# Mutating a minibinder against a Knr4/Smi1-like protein

The target is a Knr4/Smi1-like domain-containing protein from Prosthecobacter.

Target sequence: MKVHPLTTDLQWDAEAPATAADLRALAAATPYALPEAYLDWLRRGNGGDGPISLDPGWLVCWCAEDVPVANAEYGVPFLAPGFWAFGSNGREELLAFDFRSSPAAIVMLPLEGLAPEEAIRLTPSFEEFLELAFQREG

Starting binder: MTEEDRRLIEEFLRLVEEARRGGSASKIRLQAYYVEYMERFRRALGDDDFEELVDNAFNWMRRRR

Backbone model:
């Protein structure tokens, strides 16, 4: 099991760190300025999946090179303008940045009926998402 | 349940096995396929058998206690 450097007593199954080239390609593929906390997260582990302490209870964080492909595959830029997905719960929900706010909030978007009005806000920023998702409570 | 339904469910199970072993690309493919066909599977199997299929397929995705 690979261990993400930020979260050393983890149940998280992270991949090898994203390279600078990976992150430059990702930045070029999106019109949004991605949060530095998210880029730092990928530098520590280029995606992975595991349990989180927030609903929906599981996160699949896509590796940097798969993010633009996934957004195109699910139609995020066309169906939900202003949003950019970075992962999913592995089933019926995407996890995405809501760039209609600054800083971008973290939301769930349902894959069936994907639209901006269906977004469910989880946290006001990626920094808070990481804090709450991976908090050690006991 | 039709022969086509059976074939689609078999493909779903193959994608599940790929996703268990794979990175994000395989999980993206599985998720897209599941969302496309989940209602068809529910109709073909009935609620109880569908629920069992889904529970078995996604059992690695459980919240830590």
């Amino acid at each position: 099991m690979k261990v993400h450097p930020l979260t050393t007593d983890l149940q998280w199954d992270a991949e090898a760190p994203a390279t600078a080239a990976d992150l430059r390609a990702l930045a070029a593929a999106t019109p949004y300025a991605l949060p530095e906390a998210y880029l730092d997260w990928l530098r520590r582990g280029n995606g992975g999946d595991g349990p989180i302490s927030l609903d929906p209870g599981w996160l699949v964080c896509w590796c940097a090179e798969d993010v633009p492909v996934a957004n195109a595959e699910y139609g995020v830029p066309f169906l939900a303008p202003g949003f950019w997905a970075f992962g999913s719960n592995g089933r019926e929900e995407l996890l995405a940045f809501d760039f209609r706010s600054s800083p971008a909030a973290i939301v769930m978007l349902p894959l069936e009926g994907l639209a901006p009005e269906e977004a469910i806000r989880l946290t006001p920023s990626f920094e808070e998402f990481l804090e709450l998702a991976f908090q050690r409570e006991g | 349940m039709t022969e086509e339904d059976r074939r689609l469910i078999e493909e779903f199970l193959r994608l599940v096995e790929e996703a268990r072993r794979g990175g994000s690309a395989s999980k993206i493919r599985l998720q897209a396929y599941y969302v496309e066909y989940m209602e068809r599977f529910r109709r073909a199997l009935g609620d109880d058998d569908f629920e069992e299929l889904v529970d078995n397929a996604f059992n690695w995705m459980r919240r830590r206690r």

Every structure and outcome here is computed, not measured in an assay.

## I28L

Q: Is I28L predicted to weaken or strengthen the binder's grip?

A: Weaken it. In the binder's second helix, I28 packs against target W62, A70 and Y74, and its backbone hydrogen-bonds to Y74. Leucine trades Y74 for target D66, while binder S24 loses its hold on target W62, C63 and D66. Moving the side chain's branch point seems to unsettle this patch.

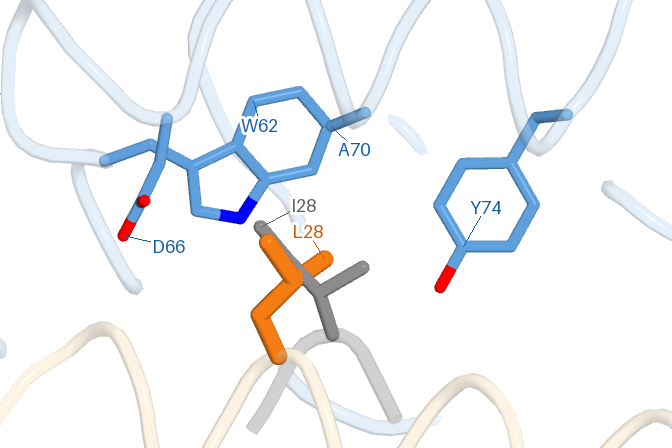
I28L beside target W62, D66, A70 and Y74, with the old side chain gray, the new one orange and target residues blue. Dashes in these pictures mark polar contacts in a single prediction; the text goes by what most predictions agree on, which may be fewer bonds.

## Q31D

Q: Does Q31D do anything to predicted binding?

A: Yes, it weakens it. From the second helix, binder Q31 hydrogen-bonds to target S88 and the backbone of R91 and E93, and packs against G90, R91 and L111. Aspartate only grazes this site, probably because it is shorter and cannot donate hydrogen bonds as glutamine's amide does.

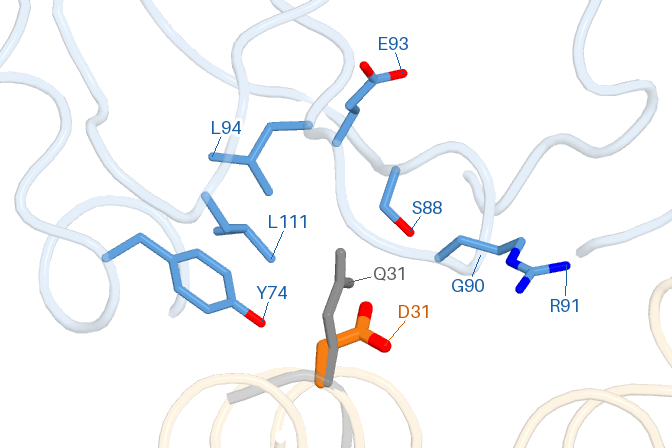
Q31D among target S88, G90, R91, E93 and L111.

## I28V

Q: True or false: I28V is expected to cost the binder some binding.

A: True. Valine keeps isoleucine's contacts with target W62, A70 and Y74, so these alone do not explain the loss. With one carbon fewer, it may fill the hydrophobic space less completely.

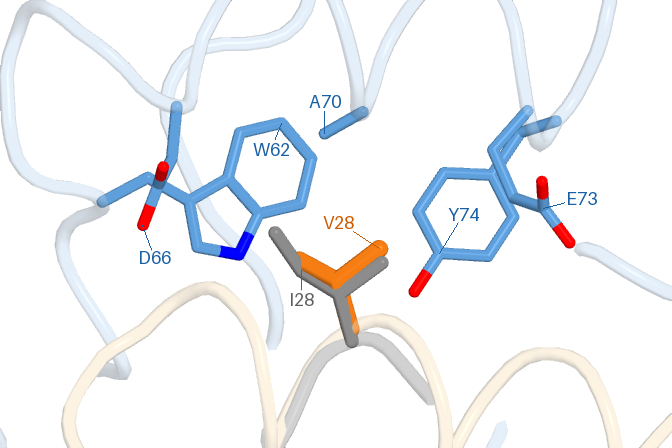
I28V beside target W62, A70 and Y74.

## M61S/R62F

Q: Would one expect the M61S/R62F candidate to bind less well than the running best?

A: Yes, it is predicted to bind less well. In the binder's third helix, M61 packs against target W58 and G90, whereas serine keeps only W58. Position 62 makes just glancing contact as either arginine or phenylalanine. Binder W60 also loses target W58. Thinner packing may be responsible, but the two mutations cannot be judged separately.

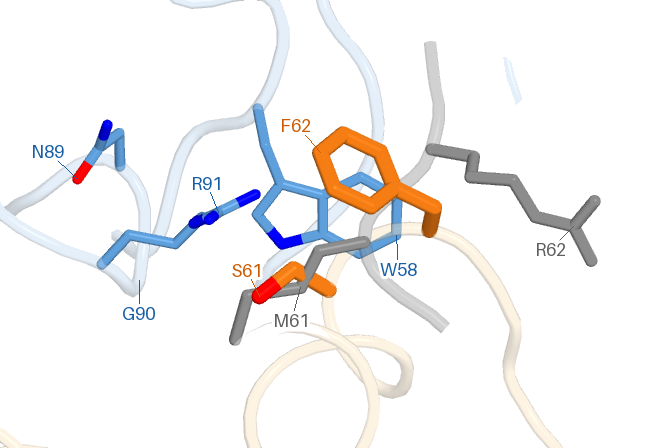
M61S/R62F near target W58, G90 and R91.

## I28F

Q: If I introduce I28F, does predicted binding go down?

A: Yes, it drops. Like leucine, phenylalanine keeps target W62 and A70 but exchanges Y74 for D66. Binder S24 again leaves its partners, now bonding to target E15 and G48. With leucine, valine and phenylalanine all faring worse, the site appears to prefer isoleucine's particular size and shape.

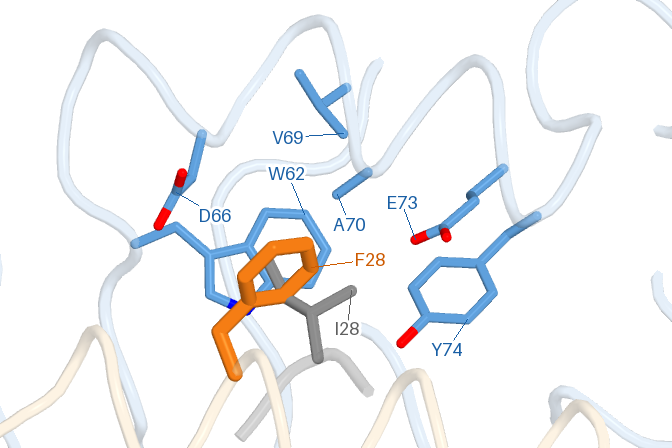
I28F beside target W62, D66, A70 and Y74.

## K27L/F58D

Q: Is K27L/F58D positive, negative or null for predicted affinity?

A: Strongly negative. Binder K27, in the second helix, packs against target D49 and V60 and forms a salt bridge with D49. Binder F58, in the third, rests on target R91. The mutations remove a complementary charge and an aromatic surface, and either could matter. The candidate cannot be placed reliably on the target, so its new contacts are unknown.

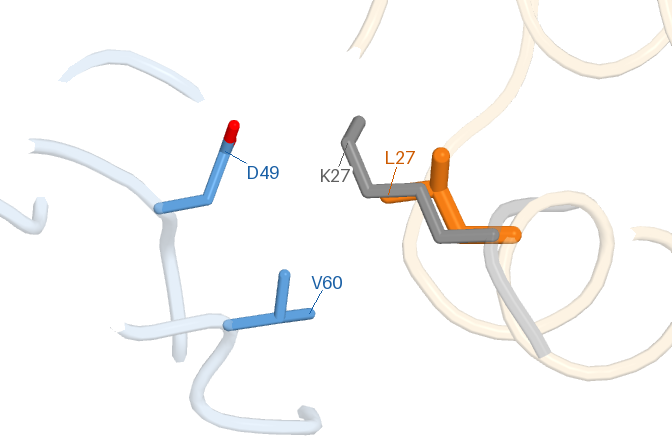
The K27L mutation with target D49 and V60.

## I28V/M38Y

Q: Should I28V/M38Y loosen or tighten the modelled grip?

A: Loosen it. Valine again preserves the contacts of binder I28. Further along that helix, M38 packs against target E92, whereas tyrosine packs against and hydrogen-bonds to target E112. The binder shifts, gaining a salt bridge from its D55 to target R91 but losing the one from its K27 to target D49. Since I28V is already unfavorable alone, tyrosine's own effect is unclear.

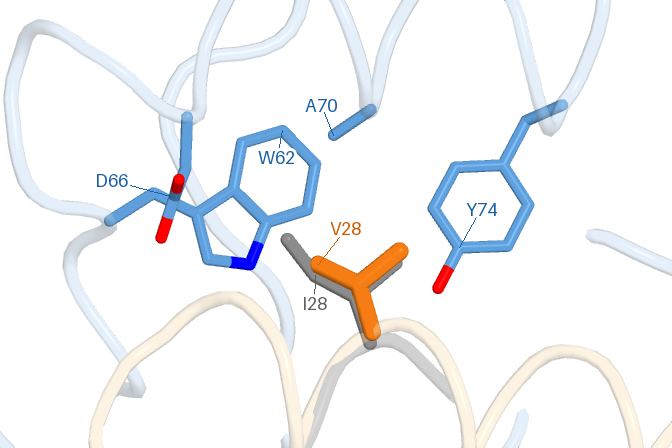
The I28V mutation of this pair, beside target W62, A70 and Y74.

## A32R

Q: Does A32R affect computed binding at all?

A: Yes, it strengthens it. Binder A32, in the second helix, hardly reaches target E73 and Y74. Arginine packs against both and forms a salt bridge with E73. Its length and positive charge apparently outweigh binder I28's loss of packing with target A70 and of its backbone bond to Y74. A32R is carried forward.

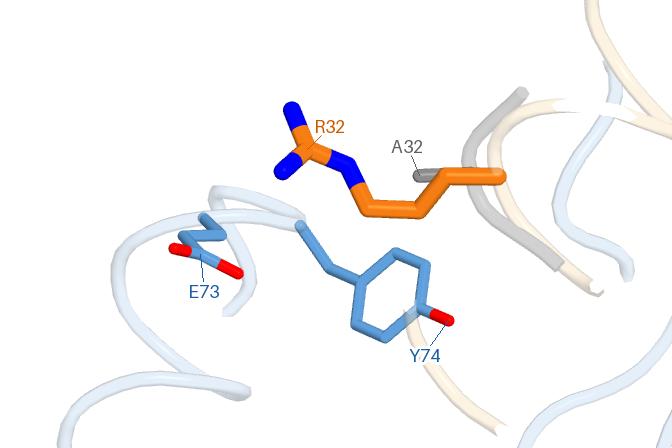
A32R beside target E73 and Y74.

## E39H

Q: True or false: adding E39H is predicted to sacrifice some binding.

A: False; it is predicted to gain binding. Binder E39, in the second helix, has no stable partner, and in the starting design it lies near the like charge of target E112. Histidine packs against E112 and hydrogen-bonds to it, plausibly replacing repulsion with attraction.

The binder also shifts. Its D55 forms a salt bridge with target R91, and its R62 packs against target W58 and bonds to the backbone of N89. Binder W60 and M61 leave W58, and binder K27 loses its salt bridge. E39H joins the running best.

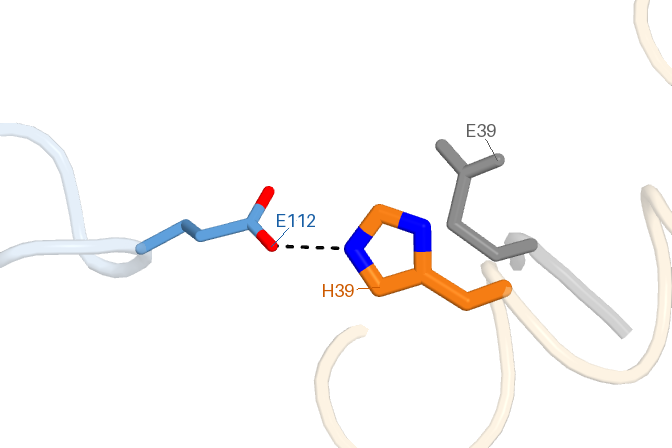
E39H beside target E112.

## V35I/V54S

Q: Is the V35I/V54S candidate predicted to bind less well than the running best?

A: No, it is predicted to bind better. In the binder's second helix, V35 packs against target L111, and the larger isoleucine also reaches target E92. In the third helix, V54 only brushes target R91, while serine's hydroxyl hydrogen-bonds to it. Either change could supply the gain, and both are carried forward.

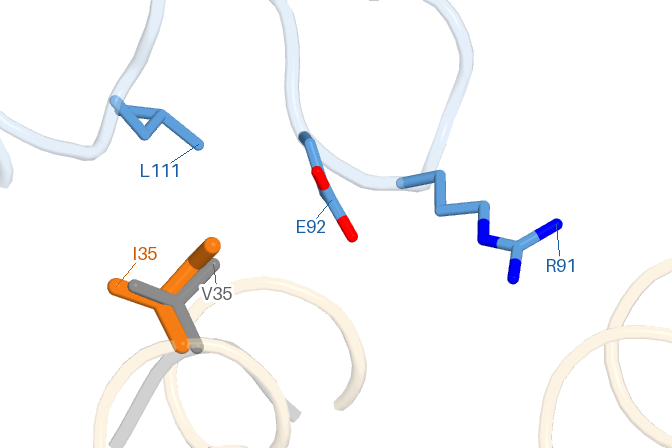
The V35I mutation with target R91, E92 and L111.

## R62E

Q: If I now introduce R62E, does modelled binding fall?

A: Yes, it falls. Binder R62 packs against target W58 and hydrogen-bonds to the backbone of N89. Glutamate cannot donate that bond and scarcely meets W58. Binder W60 and M61 return to W58, apparently without making up the difference.

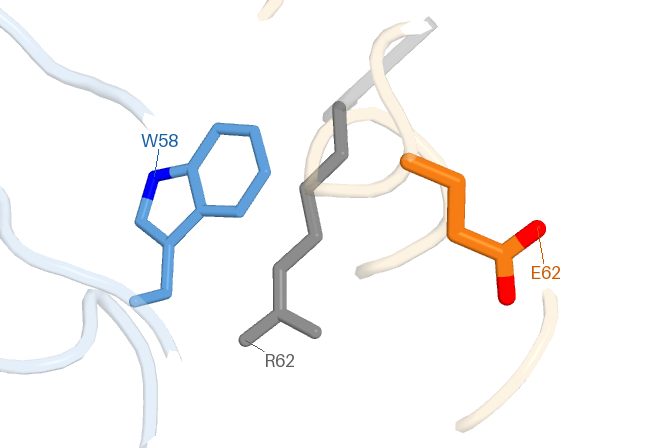
R62E near target W58, with the old binder laid onto the new pose.

## M61V

Q: How does M61V rate for predicted affinity: positive, negative or null?

A: Strongly negative. Binder M61 has no consistent target contact in the running best, while valine packs against target W58 and G90. However, binder Q31 loses target G90 and its bond to the E93 backbone, and binder R62 loses its bond to target N89. Valine suits helices less well than methionine and may disturb how the third helix sits.

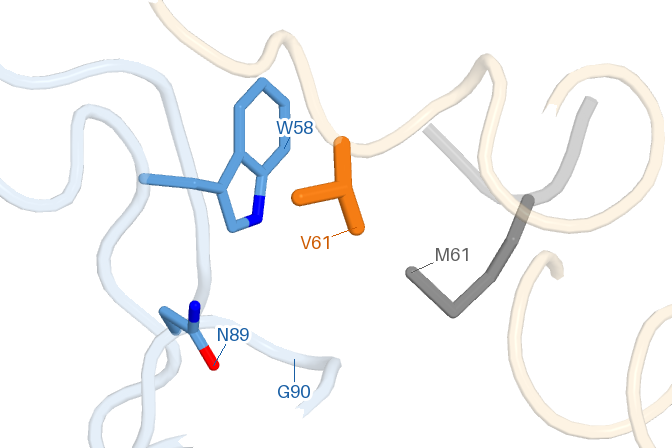
M61V near target W58, N89 and G90, with the old binder laid onto the new pose.

## R21E

Q: Is R21E expected to weaken or strengthen the grip?

A: Neither; the predicted grip is essentially unchanged. Position 21, in the binder's first helix, makes no lasting target contact with either side chain, which probably explains why a charge reversal is tolerated. The running best keeps R21.

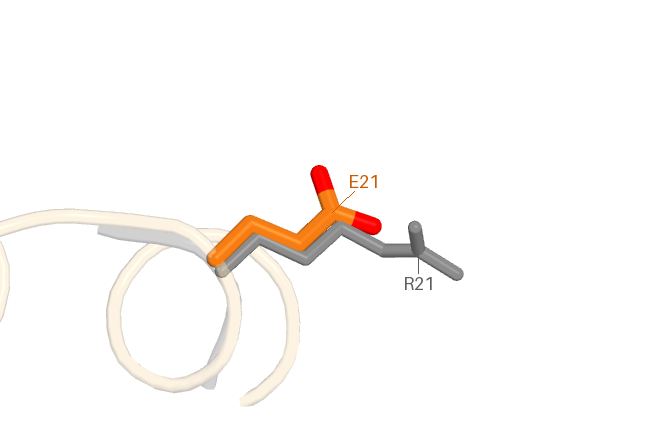
R21E, with no target residue close enough to be drawn.

## M38K

Q: Does M38K make any difference to predicted binding?

A: Yes, it weakens it. Binder M38 now packs against target E92 and E112. Lysine forms salt bridges with both but keeps packing only against E112. Binder Q31 loses its bond to the backbone of target E93, and binder R62 loses target W58 and N89. The new charge pairs seem not to repay these losses, even with binder W60 and M61 back on W58.

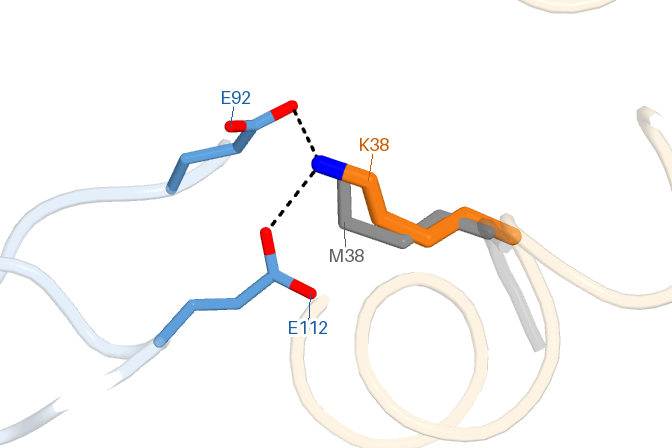
M38K beside target E92 and E112.

## F58M

Q: True or false: F58M would reduce computed binding.

A: True. Both side chains at binder position 58 pack against target R91, and the only contact lost is between binder Q31 and target Y74. The contacts explain little, though a flat aromatic ring may suit arginine's charged group better than flexible methionine does.

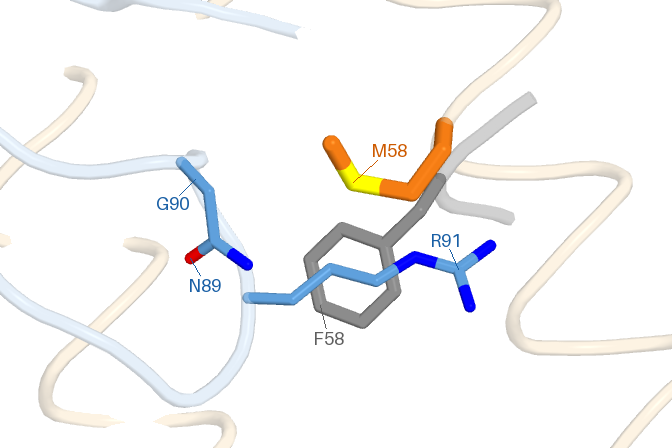
F58M beside target N89, G90 and R91.

## R62E/R64P

Q: Would one expect R62E/R64P to bind less well than the running best?

A: No, comparable binding is expected. Binder E62 lacks arginine's bond to target N89, but here it packs against W58 and forms a salt bridge with R91. In the binder's tail, R64 pairs with target D13 and bonds to the D49 backbone, whereas proline merely skims Q11. Binder R65 takes over D13, and binder N59 bonds to target R91, while binder Y34 and S54 lose hydrogen bonds.

Because R62E alone fares worse, proline seems to compensate, perhaps by rearranging the tail. Neither mutation is kept.

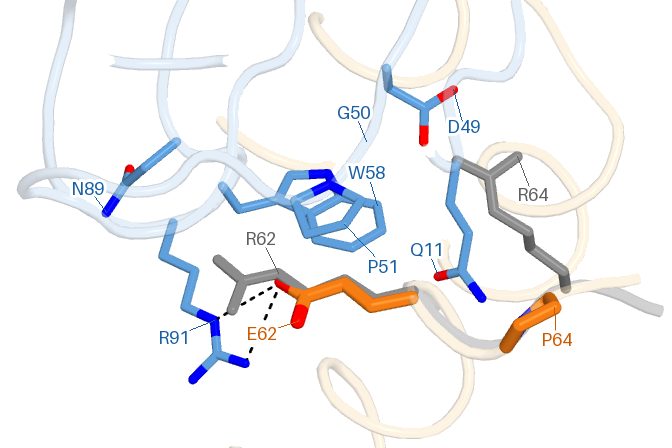
R62E/R64P with target Q11, D49, W58, N89 and R91.

## The final design

The best design overall carries A32R/V35I/E39H/V54S. It is predicted to bind far better than the start, with a confidently modelled interface.

Final binder: MTEEDRRLIEEFLRLVEEARRGGSASKIRLQRYYIEYMHRFRRALGDDDFEELSDNAFNWMRRRR

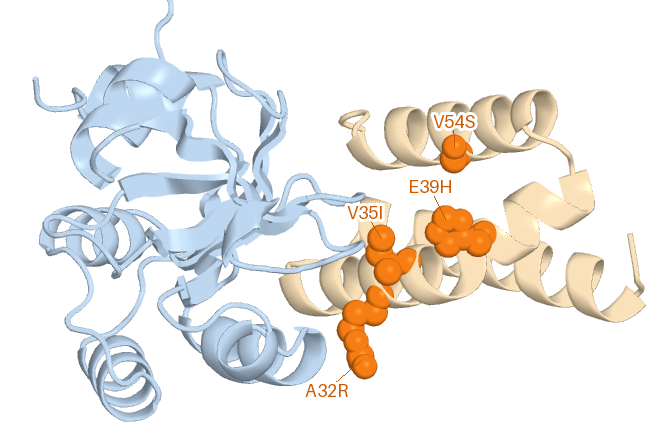
The whole final complex, with the target pale blue, the binder pale orange and side chains that differ from the start as orange spheres.

## What this target wants

The predictions favor a second helix anchored by I28 against target W62 and Y74, and by Q31 bonding to target S88 and the nearby backbone. Along the same helix, they favor a long positive side chain at 32 for target E73, histidine in place of an acid at 39 for target E112, and methionine at 38 against both E92 and E112. Binder S24, K27 and Y34 extend this contact face.

In the third helix, the predictions favor aromatic F58 against target R91, which binder D55 also engages, and R62 reaching target W58 and N89. Hydrophobic I35 and polar S54 are favored as a pair.

They disfavor reshaping I28, putting aspartate at 31, lysine at 38 or glutamate alone at 62, and especially M61V and K27L/F58D. New contacts appear to help only when the rest of the interface can afford them.